# Shaping a Nanobody Against Acylphosphatase

Where a helix lies beside a β-strand, a binder faces a mixed chemical problem: nonpolar side chains, backbone polar groups and charges sit close together, and covering any of them means displacing water. The target here, an acylphosphatase from Aerococcaceae, presented such a site. All structures and binding effects below are a model's predictions, plausible perhaps, but never measured.

Target sequence: MTFQLIVSGRVQGVGYRYYVQSLADKYKIKGTVRNQSNGNVMIIAQTDYETLGQFISHLKIPQHRWMRIDNVNIEEIKLDKNYSDFRTIY

Starting nanobody: QVQLVESGGGLVQAGGSLRLSCAASRYNFLNSSMAWFRRAPGKEREFVAAIDWIEASTYYADSVKGRFTISRDHAKNTVSLQMNSLRPEDTAVYYCAINRNLDNVGREEEYVYWGQGTRVTVSA

A model of the two together, with the target as the first chain:
Amino acid sequence: MTFQLIVSGRVQGVGYRYYVQSLADKYKIKGTVRNQSNGNVMIIAQTDYETLGQFISHLKIPQHRWMRIDNVNIEEIKLDKNYSDFRTIY
Amino acid sequence: QVQLVESGGGLVQAGGSLRLSCAASRYNFLNSSMAWFRRAPGKEREFVAAIDWIEASTYYADSVKGRFTISRDHAKNTVSLQMNSLRPEDTAVYYCAINRNLDNVGREEEYVYWGQGTRVTVSA
């Protein structure tokens, strides 16, 4: 299954994509993370429901005082490709 | 257009068990919580239990902790309530409901879709 997560809050310029990458590696999630021009972070995650739930629970935990997570919106999407790793896109 | 259908109610002796089920149609739960509320005769509807659909965090009213277990099945789009060690005070109509916000899961006013209810009677 492929999910698109949109993370809002103070999540750009605060090391959030680096944190997302480390979580995805820990949970063996494939996909991508990137900043959006509106200040959000977009994550593509190819995983199952159980792993997604664990991933999101940790995604909501701020790692320091300058980081704030306001919302994680979840959509299931269809992609024609399967990722072989998880990559941060700059 | 969202329909919630409760099932599994009935008559049971005190100390017994029942399992309630709630099936939902044509709804995407990814950003939702589902809950059970109940209304005893002559009383206000009260919160029983809730579960976040994806994160699986569970919430219980103090009166049911340790006796009731809420769970969900992604494949069937269902939420269930396992009710053990039932007491006559658990006699009520039980309602399934969906909250589109993951905050304040115990507050009735946050729930936008409701089932018609299933009756549970616990005899002394």
């Amino acid at each position: 299954m492929t999910f698109q997560l949109i993370v809002s809050g103070r999540v750009q310029g605060v090391g959030y994509r680096y944190y997302v990458q480390s979580l995805a590696d820990k949970y063996k999630i494939k996909g991508t993370v990137r900043n959006q021009s509106n200040g959000n972070v977009m994550i593509i995650a190819q995983t199952d429901y159980e792993t997604l739930g664990q991933f999101i629970s940790h995604l909501k935990i701020p790692q320091h005082r300058w980081m704030r997570i306001d919302n994680v919106n979840i959509e299931e999407i269809k992609l024609d490709k399967n990722y072989s790793d998880f990559r941060t896109i700059y | 257009q969202v329909q919630l259908v409760e099932s599994g109610g009935g008559l049971v002796q005190a100390g017994g068990s029942l399992r309630l089920s709630c099936a939902a149609s044509r709804y995407n739960f990814l950003n939702s919580s589902m809950a059970w509320f109940r209304r005893a005769p002559g009383k206000e509807r009260e919160f029983v239990a809730a579960i976040d659909w994806i994160e699986a965090s569970t919430y219980y009213a103090d009166s049911v902790k340790g006796r009731f277990t809420i769970s969900r099945d992604h494949a069937k789009n269902t939420v269930s309530l396992q009710m053990n060690s039932l007491r006559p005070e658990d006699t009520a109509v039980y309602y399934c409901a969906i909250n589109r916000n993951l905050d304040n899961v115990g507050r009735e006013e946050e729930y936008v879709y409701w089932g018609q209810g299933t009756r549970v009677t616990v005899s002394a």

Each round mutated the parent sequence, meaning the best design up to that point.

## Round 1: Asn31 to Asp and Ile54 to Val

In the binder's CDR1 loop, Asn31 touched target Asn73 and Ile74 and hydrogen-bonded to the latter's backbone. In CDR2, Ile54 rested against target Tyr49, Leu52 and Ile74. Changing them to Asp and Val was predicted to impair binding, and the parent sequence stayed.

The variant could not be placed reliably on the target. Asp lacks the amide hydrogen-bond donor and Val offers less nonpolar surface, so either might have been responsible.

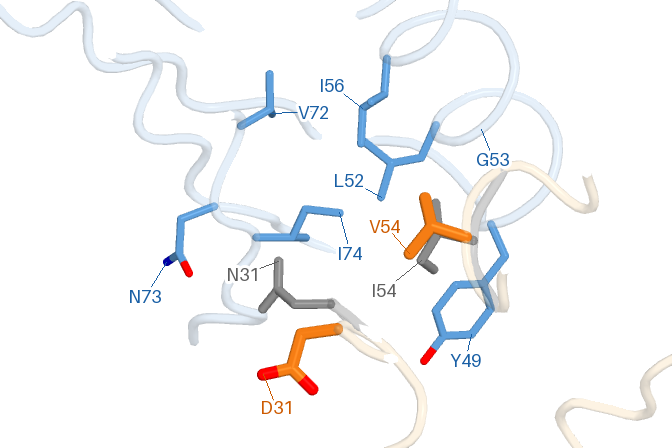
Asn31 to Asp and Ile54 to Val, overlaid on the parent's pose, with old side chains gray, new ones orange and target residues, including Tyr49, Leu52 and Ile74, blue. Each close-up shows one of several predicted models, with close polar atoms joined by dashes; the discussion ignores those that don't recur across predictions.

## Round 2: Asp103 to Asn

Binder Asp103, in CDR3, had no consistent contact with the target. Mutating it to Asn left predicted binding essentially unchanged, and the mutation was not kept. Asn found no partner either, suggesting that the charge alone mattered little.

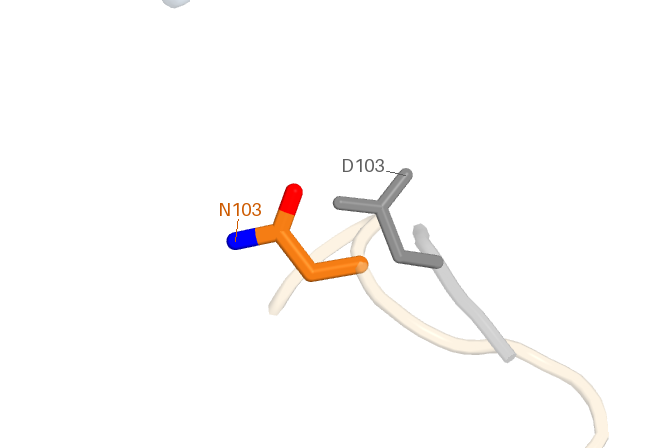
Asp103 to Asn, with no target residue near enough to be drawn.

## Round 3: Leu30 to Phe

Leu30 of CDR1 nestled among target Phe3, Tyr49, Ile74, Glu75 and Glu76. The Phe variant scored below the parent sequence and was dropped. No trustworthy pose emerged, so crowding by the larger, rigid ring was only a possible explanation.

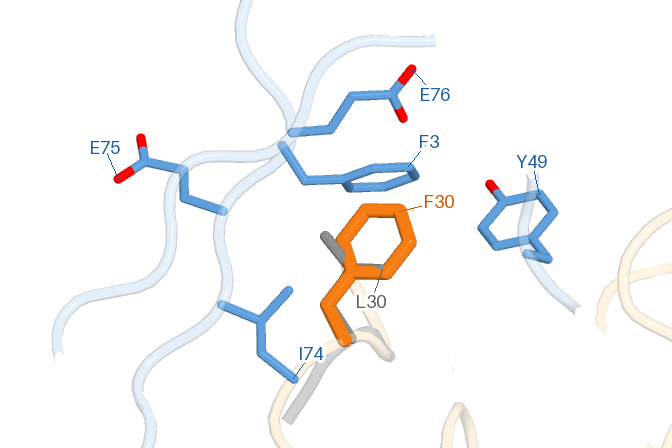
Leu30 to Phe beside target Phe3, Tyr49 and Ile74.

## Round 4: Glu55 to Thr

Glu55 of CDR2 lay against Ile56 and Lys60 on the target helix, forming a salt bridge with the lysine. Substituting Thr was computed to be favorable, and this variant became the parent sequence.

Thr55 touched only target Ile56, while binder Leu30 lost contact with target Glu76. Exposed salt bridges often barely repay the cost of desolvating and ordering long side chains, so a compact residue may have suited this spot better.

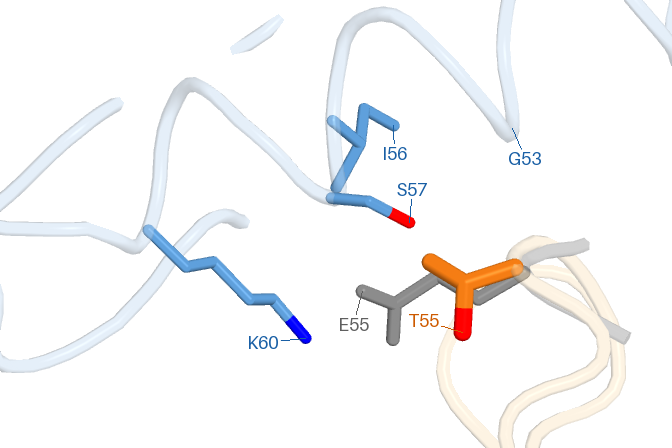
Glu55 to Thr near target Ile56, Ser57 and Lys60.

## Round 5: Asp103 to Phe

Binder Asp103, still without a stable partner, was changed to Phe. The result was a predicted gain, and it was carried forward.

The ring reached target Lys60 and strand residues Ile69, Asp70, Asn71 and Val72. Binder Leu102 gained a backbone hydrogen bond to Lys60 and binder Thr55 met target Ser57, although binder Ile54 lost touch with target Ile74. Since Asn had made no difference, the benefit probably came from added packing surface more than from charge removal.

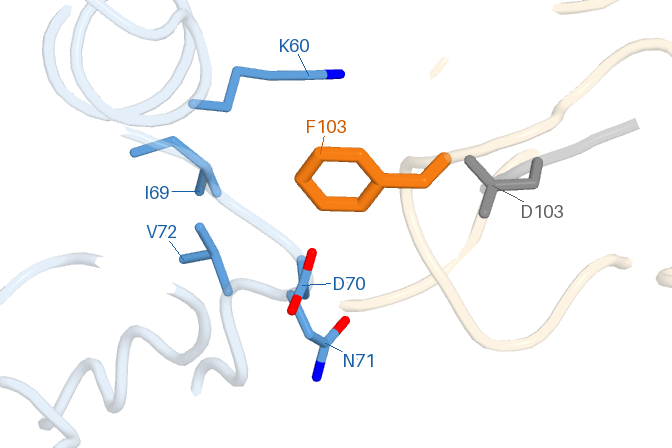
Asp103 to Phe with target Lys60 and Ile69 through Val72.

## Round 6: Phe29 to Leu and Asp52 to Ile

Phe29 of CDR1 made no lasting target contact, whereas Asp52 of CDR2 formed a salt bridge with target Lys60. Replacing them with Leu and Ile was predicted to improve binding greatly, and both entered the parent sequence.

Leu29 remained unengaged, Ile52 only grazed Lys60, and binder Phe103 lost contact with target Asp70. These contacts did not explain the gain. Removing a partly buried charge or settling the loops might have helped, but neither mutation was tested alone.

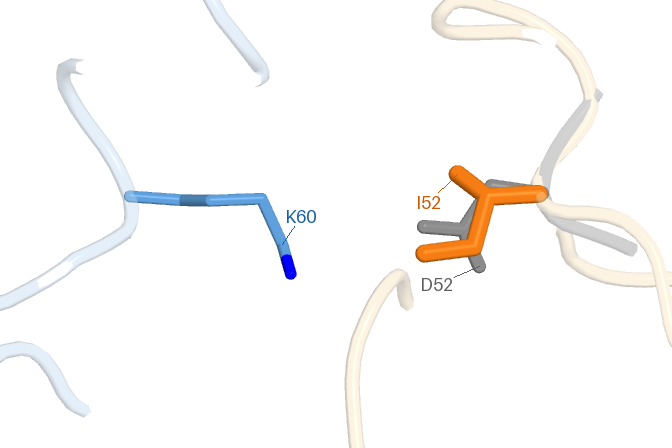
Asp52 to Ile next to target Lys60.

## Round 7: Phe103 to Ile

Binder Phe103 now leaned on target Lys60 and Asn71. Exchanging it for Ile brought a large predicted loss, so Phe stayed. Ile103 reached Lys60 but missed Asn71. Hydrophobicity alone was apparently insufficient without the reach and flat face of the ring.

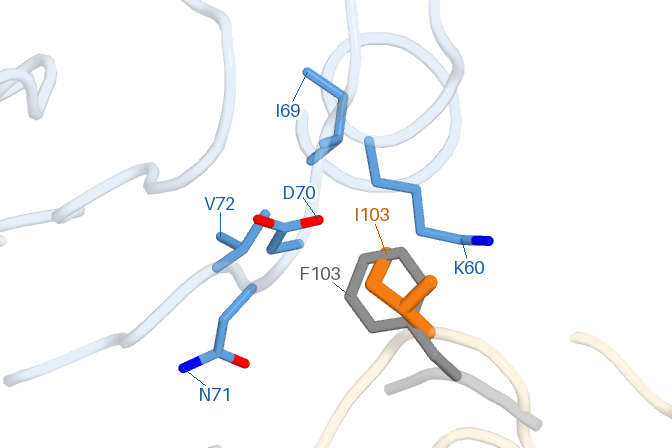
Phe103 to Ile near target Lys60, Asn71 and Val72.

## Round 8: Asn31 to Leu

Binder Asn31 still touched target Ile74 and hydrogen-bonded to its backbone. With Leu there, the design scored far below the parent sequence and was set aside. Its placement was uncertain, but Leu is similar in size and has no polar group, which pointed to the missing hydrogen bond.

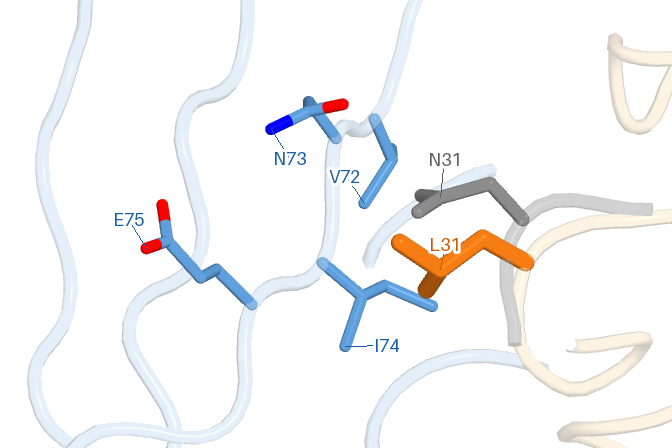
Asn31 to Leu, overlaid on the parent's pose, beside target Val72 through Glu75.

## Round 9: Ile52 to Lys

Binder Ile52 made only glancing contact with target Lys60. Mutation to Lys was computed to be strongly unfavorable and was rejected. The new positive charge sat close to that of Lys60, making repulsion the likely cause.

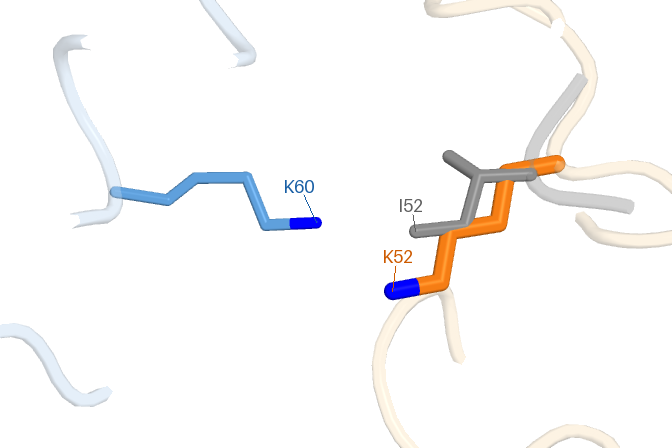
Ile52 to Lys alongside target Lys60.

## Round 10: Ile54 to Met

In the current parent sequence, Ile54 occupied a nonpolar patch formed by target Tyr49, Leu52, Ile56 and Ile74. Met was predicted to impair binding and was not adopted. It kept those contacts except Ile56, and its flexible, unbranched chain probably filled the patch less snugly.

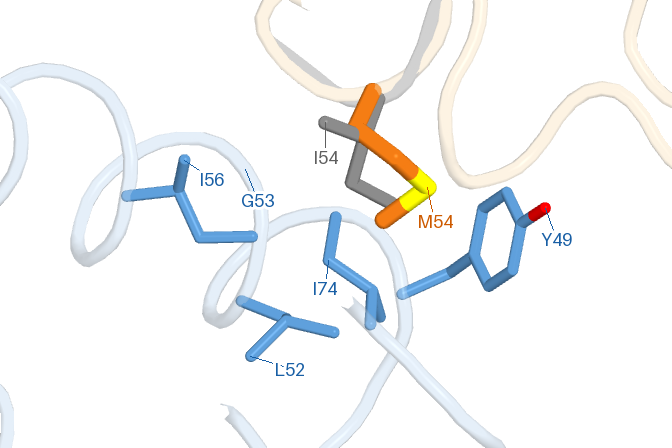
Ile54 to Met among target Tyr49, Leu52, Ile56 and Ile74.

## Round 11: Leu102 to Gly

Leu102 of CDR3 hydrogen-bonded through its backbone to target Lys60. Trimming it to Gly produced a predicted loss, and Leu was retained.

Gly102 merely brushed Lys60, and a new hydrogen bond between binder framework His74 and target Tyr49 did not compensate. Gly has the same backbone groups, so its flexibility may have let the loop slip out of bonding position.

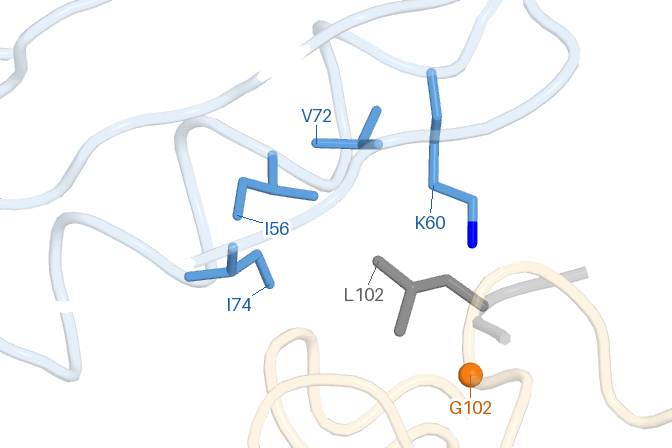
Leu102 to Gly near target Ile56, Lys60 and Val72.

## Round 12: Leu30 to Ile and Ile54 to Leu

Binder Leu30 and Ile54 both touched target Tyr49 and Ile74, with Ile54 also reaching Leu52 and Ile56. Swapping each for its isomer was computed to be highly unfavorable, and the parent sequence stood.

Ile30 added target Phe3, Leu54 traded target Ile74 for Gly53, and binder Phe103 picked up target Val72. Little in these contacts accounted for so large a loss. Altered branching at either position may have spoiled the fit.

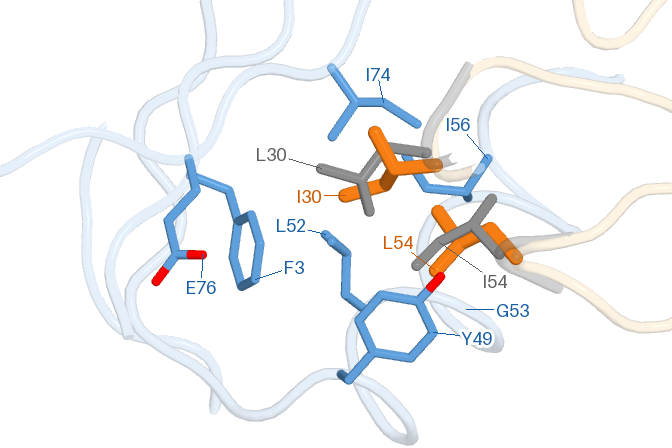
Leu30 to Ile and Ile54 to Leu with target Phe3, Tyr49, Gly53 and Ile74.

## Round 13: Ile54 to Trp and Thr55 to Asn

Binder Ile54 sat in its nonpolar patch, and neighboring Thr55 lay against target Ile56 and Ser57. The variant carrying Trp and Asn scored far below the parent sequence and was discarded. No dependable pose was found. Trp was plausibly too bulky, though Asn may also have contributed.

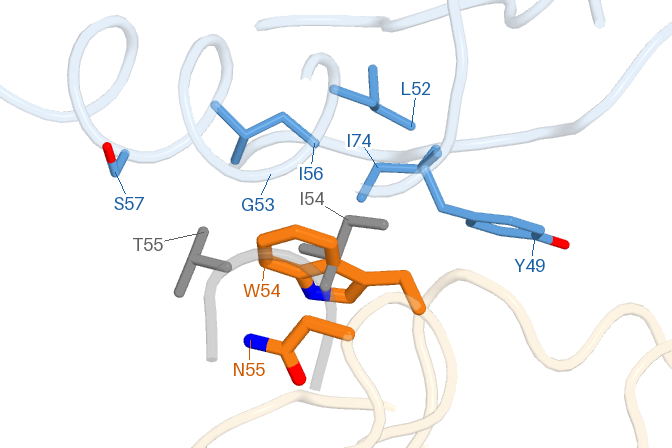
Ile54 to Trp and Thr55 to Asn near target Tyr49, Leu52, Ile56 and Ser57.

## Round 14: Trp53 to Gly and Asn101 to Ser

Trp53 of CDR2 had no persistent target contact, and Asn101 of CDR3 just skimmed target Asn71. Shrinking them to Gly and Ser was predicted to impair binding severely, so neither mutation was kept.

Neither new residue engaged the target, and binder Phe103 regained target Asp70, leaving the loss unexplained by contacts. One or both original residues might have supported the shape of the loops.

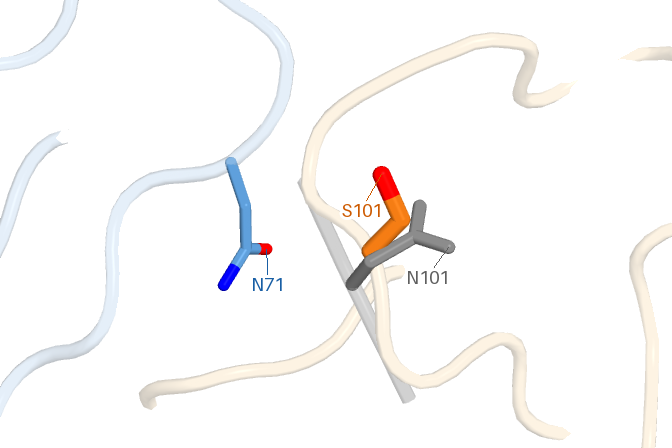
Asn101 to Ser beside target Asn71.

## Round 15: Asn31 to Val

Binder Asn31, hydrogen-bonded to the backbone of target Ile74, was replaced with Val. A large predicted loss followed, and Asn remained. Val31 still touched Ile74 but made no hydrogen bond. Together with the Leu and Asp variants, this suggested that the position depended on the amide, probably as a donor.

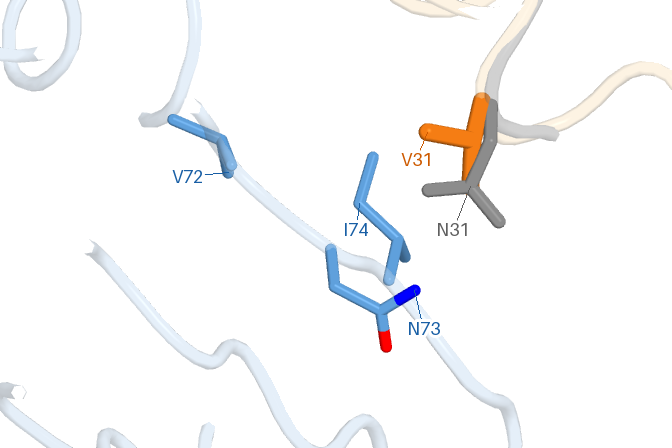
Asn31 to Val next to target Val72, Asn73 and Ile74.

## Round 16: Trp53 to Tyr and Ile54 to Lys

Binder Trp53 lacked a regular partner, while Ile54 contacted target Tyr49, Leu52, Ile56 and Ile74. Introducing Tyr and Lys was computed to be very unfavorable, and the parent sequence was unchanged. The binding arrangement was unresolved. Burying a Lys charge in a nonpolar patch would probably be costly, but its effect could not be separated from that of Tyr.

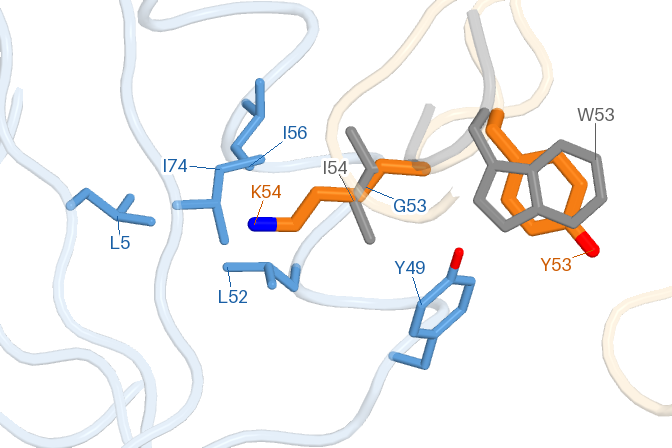
Trp53 to Tyr and Ile54 to Lys, overlaid on the parent's pose, near target Tyr49, Leu52, Ile56 and Ile74.

## What this target wants from a binder

The best design came from round 6 and scored far above the start, with a confidently predicted interface. It carried Phe29 to Leu, Asp52 to Ile, Glu55 to Thr and Asp103 to Phe.

Final nanobody: QVQLVESGGGLVQAGGSLRLSCAASRYNLLNSSMAWFRRAPGKEREFVAAIIWITASTYYADSVKGRFTISRDHAKNTVSLQMNSLRPEDTAVYYCAINRNLFNVGREEEYVYWGQGTRVTVSA

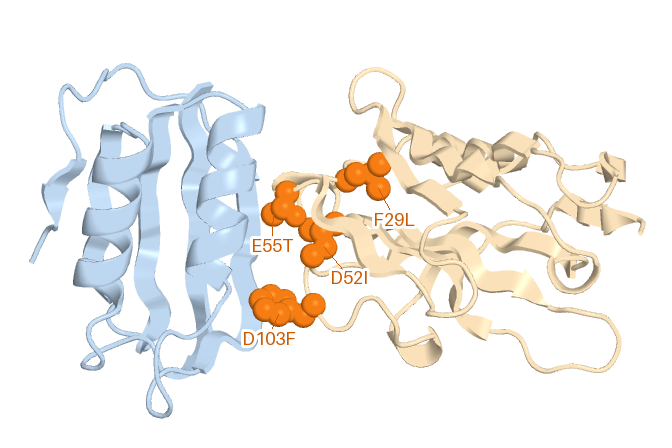
The final complex, with the target pale blue, the binder pale orange and side chains that differ from the start as orange spheres.

The predictions favored a closely fitted aliphatic center, with binder Leu30 and Ile54 against target Tyr49 and Ile74, and framework His74 also touching Tyr49. Around it, they preferred an amide at binder position 31 for the target strand's backbone, a compact Thr at 55 against the helix, and an aromatic ring at 103 spanning target Lys60 and Asn71. Leu was favored over Gly at 102, where the binder's backbone bonded to Lys60.

The predictions disfavored a positive charge at binder position 52, nonpolar replacements at 31, variants with extra bulk or altered branching at 30 and 54, and the joint trimming of Trp53 and Asn101. Target Lys60 did not appear to need an acidic partner: the best design met it with a ring and a backbone hydrogen bond.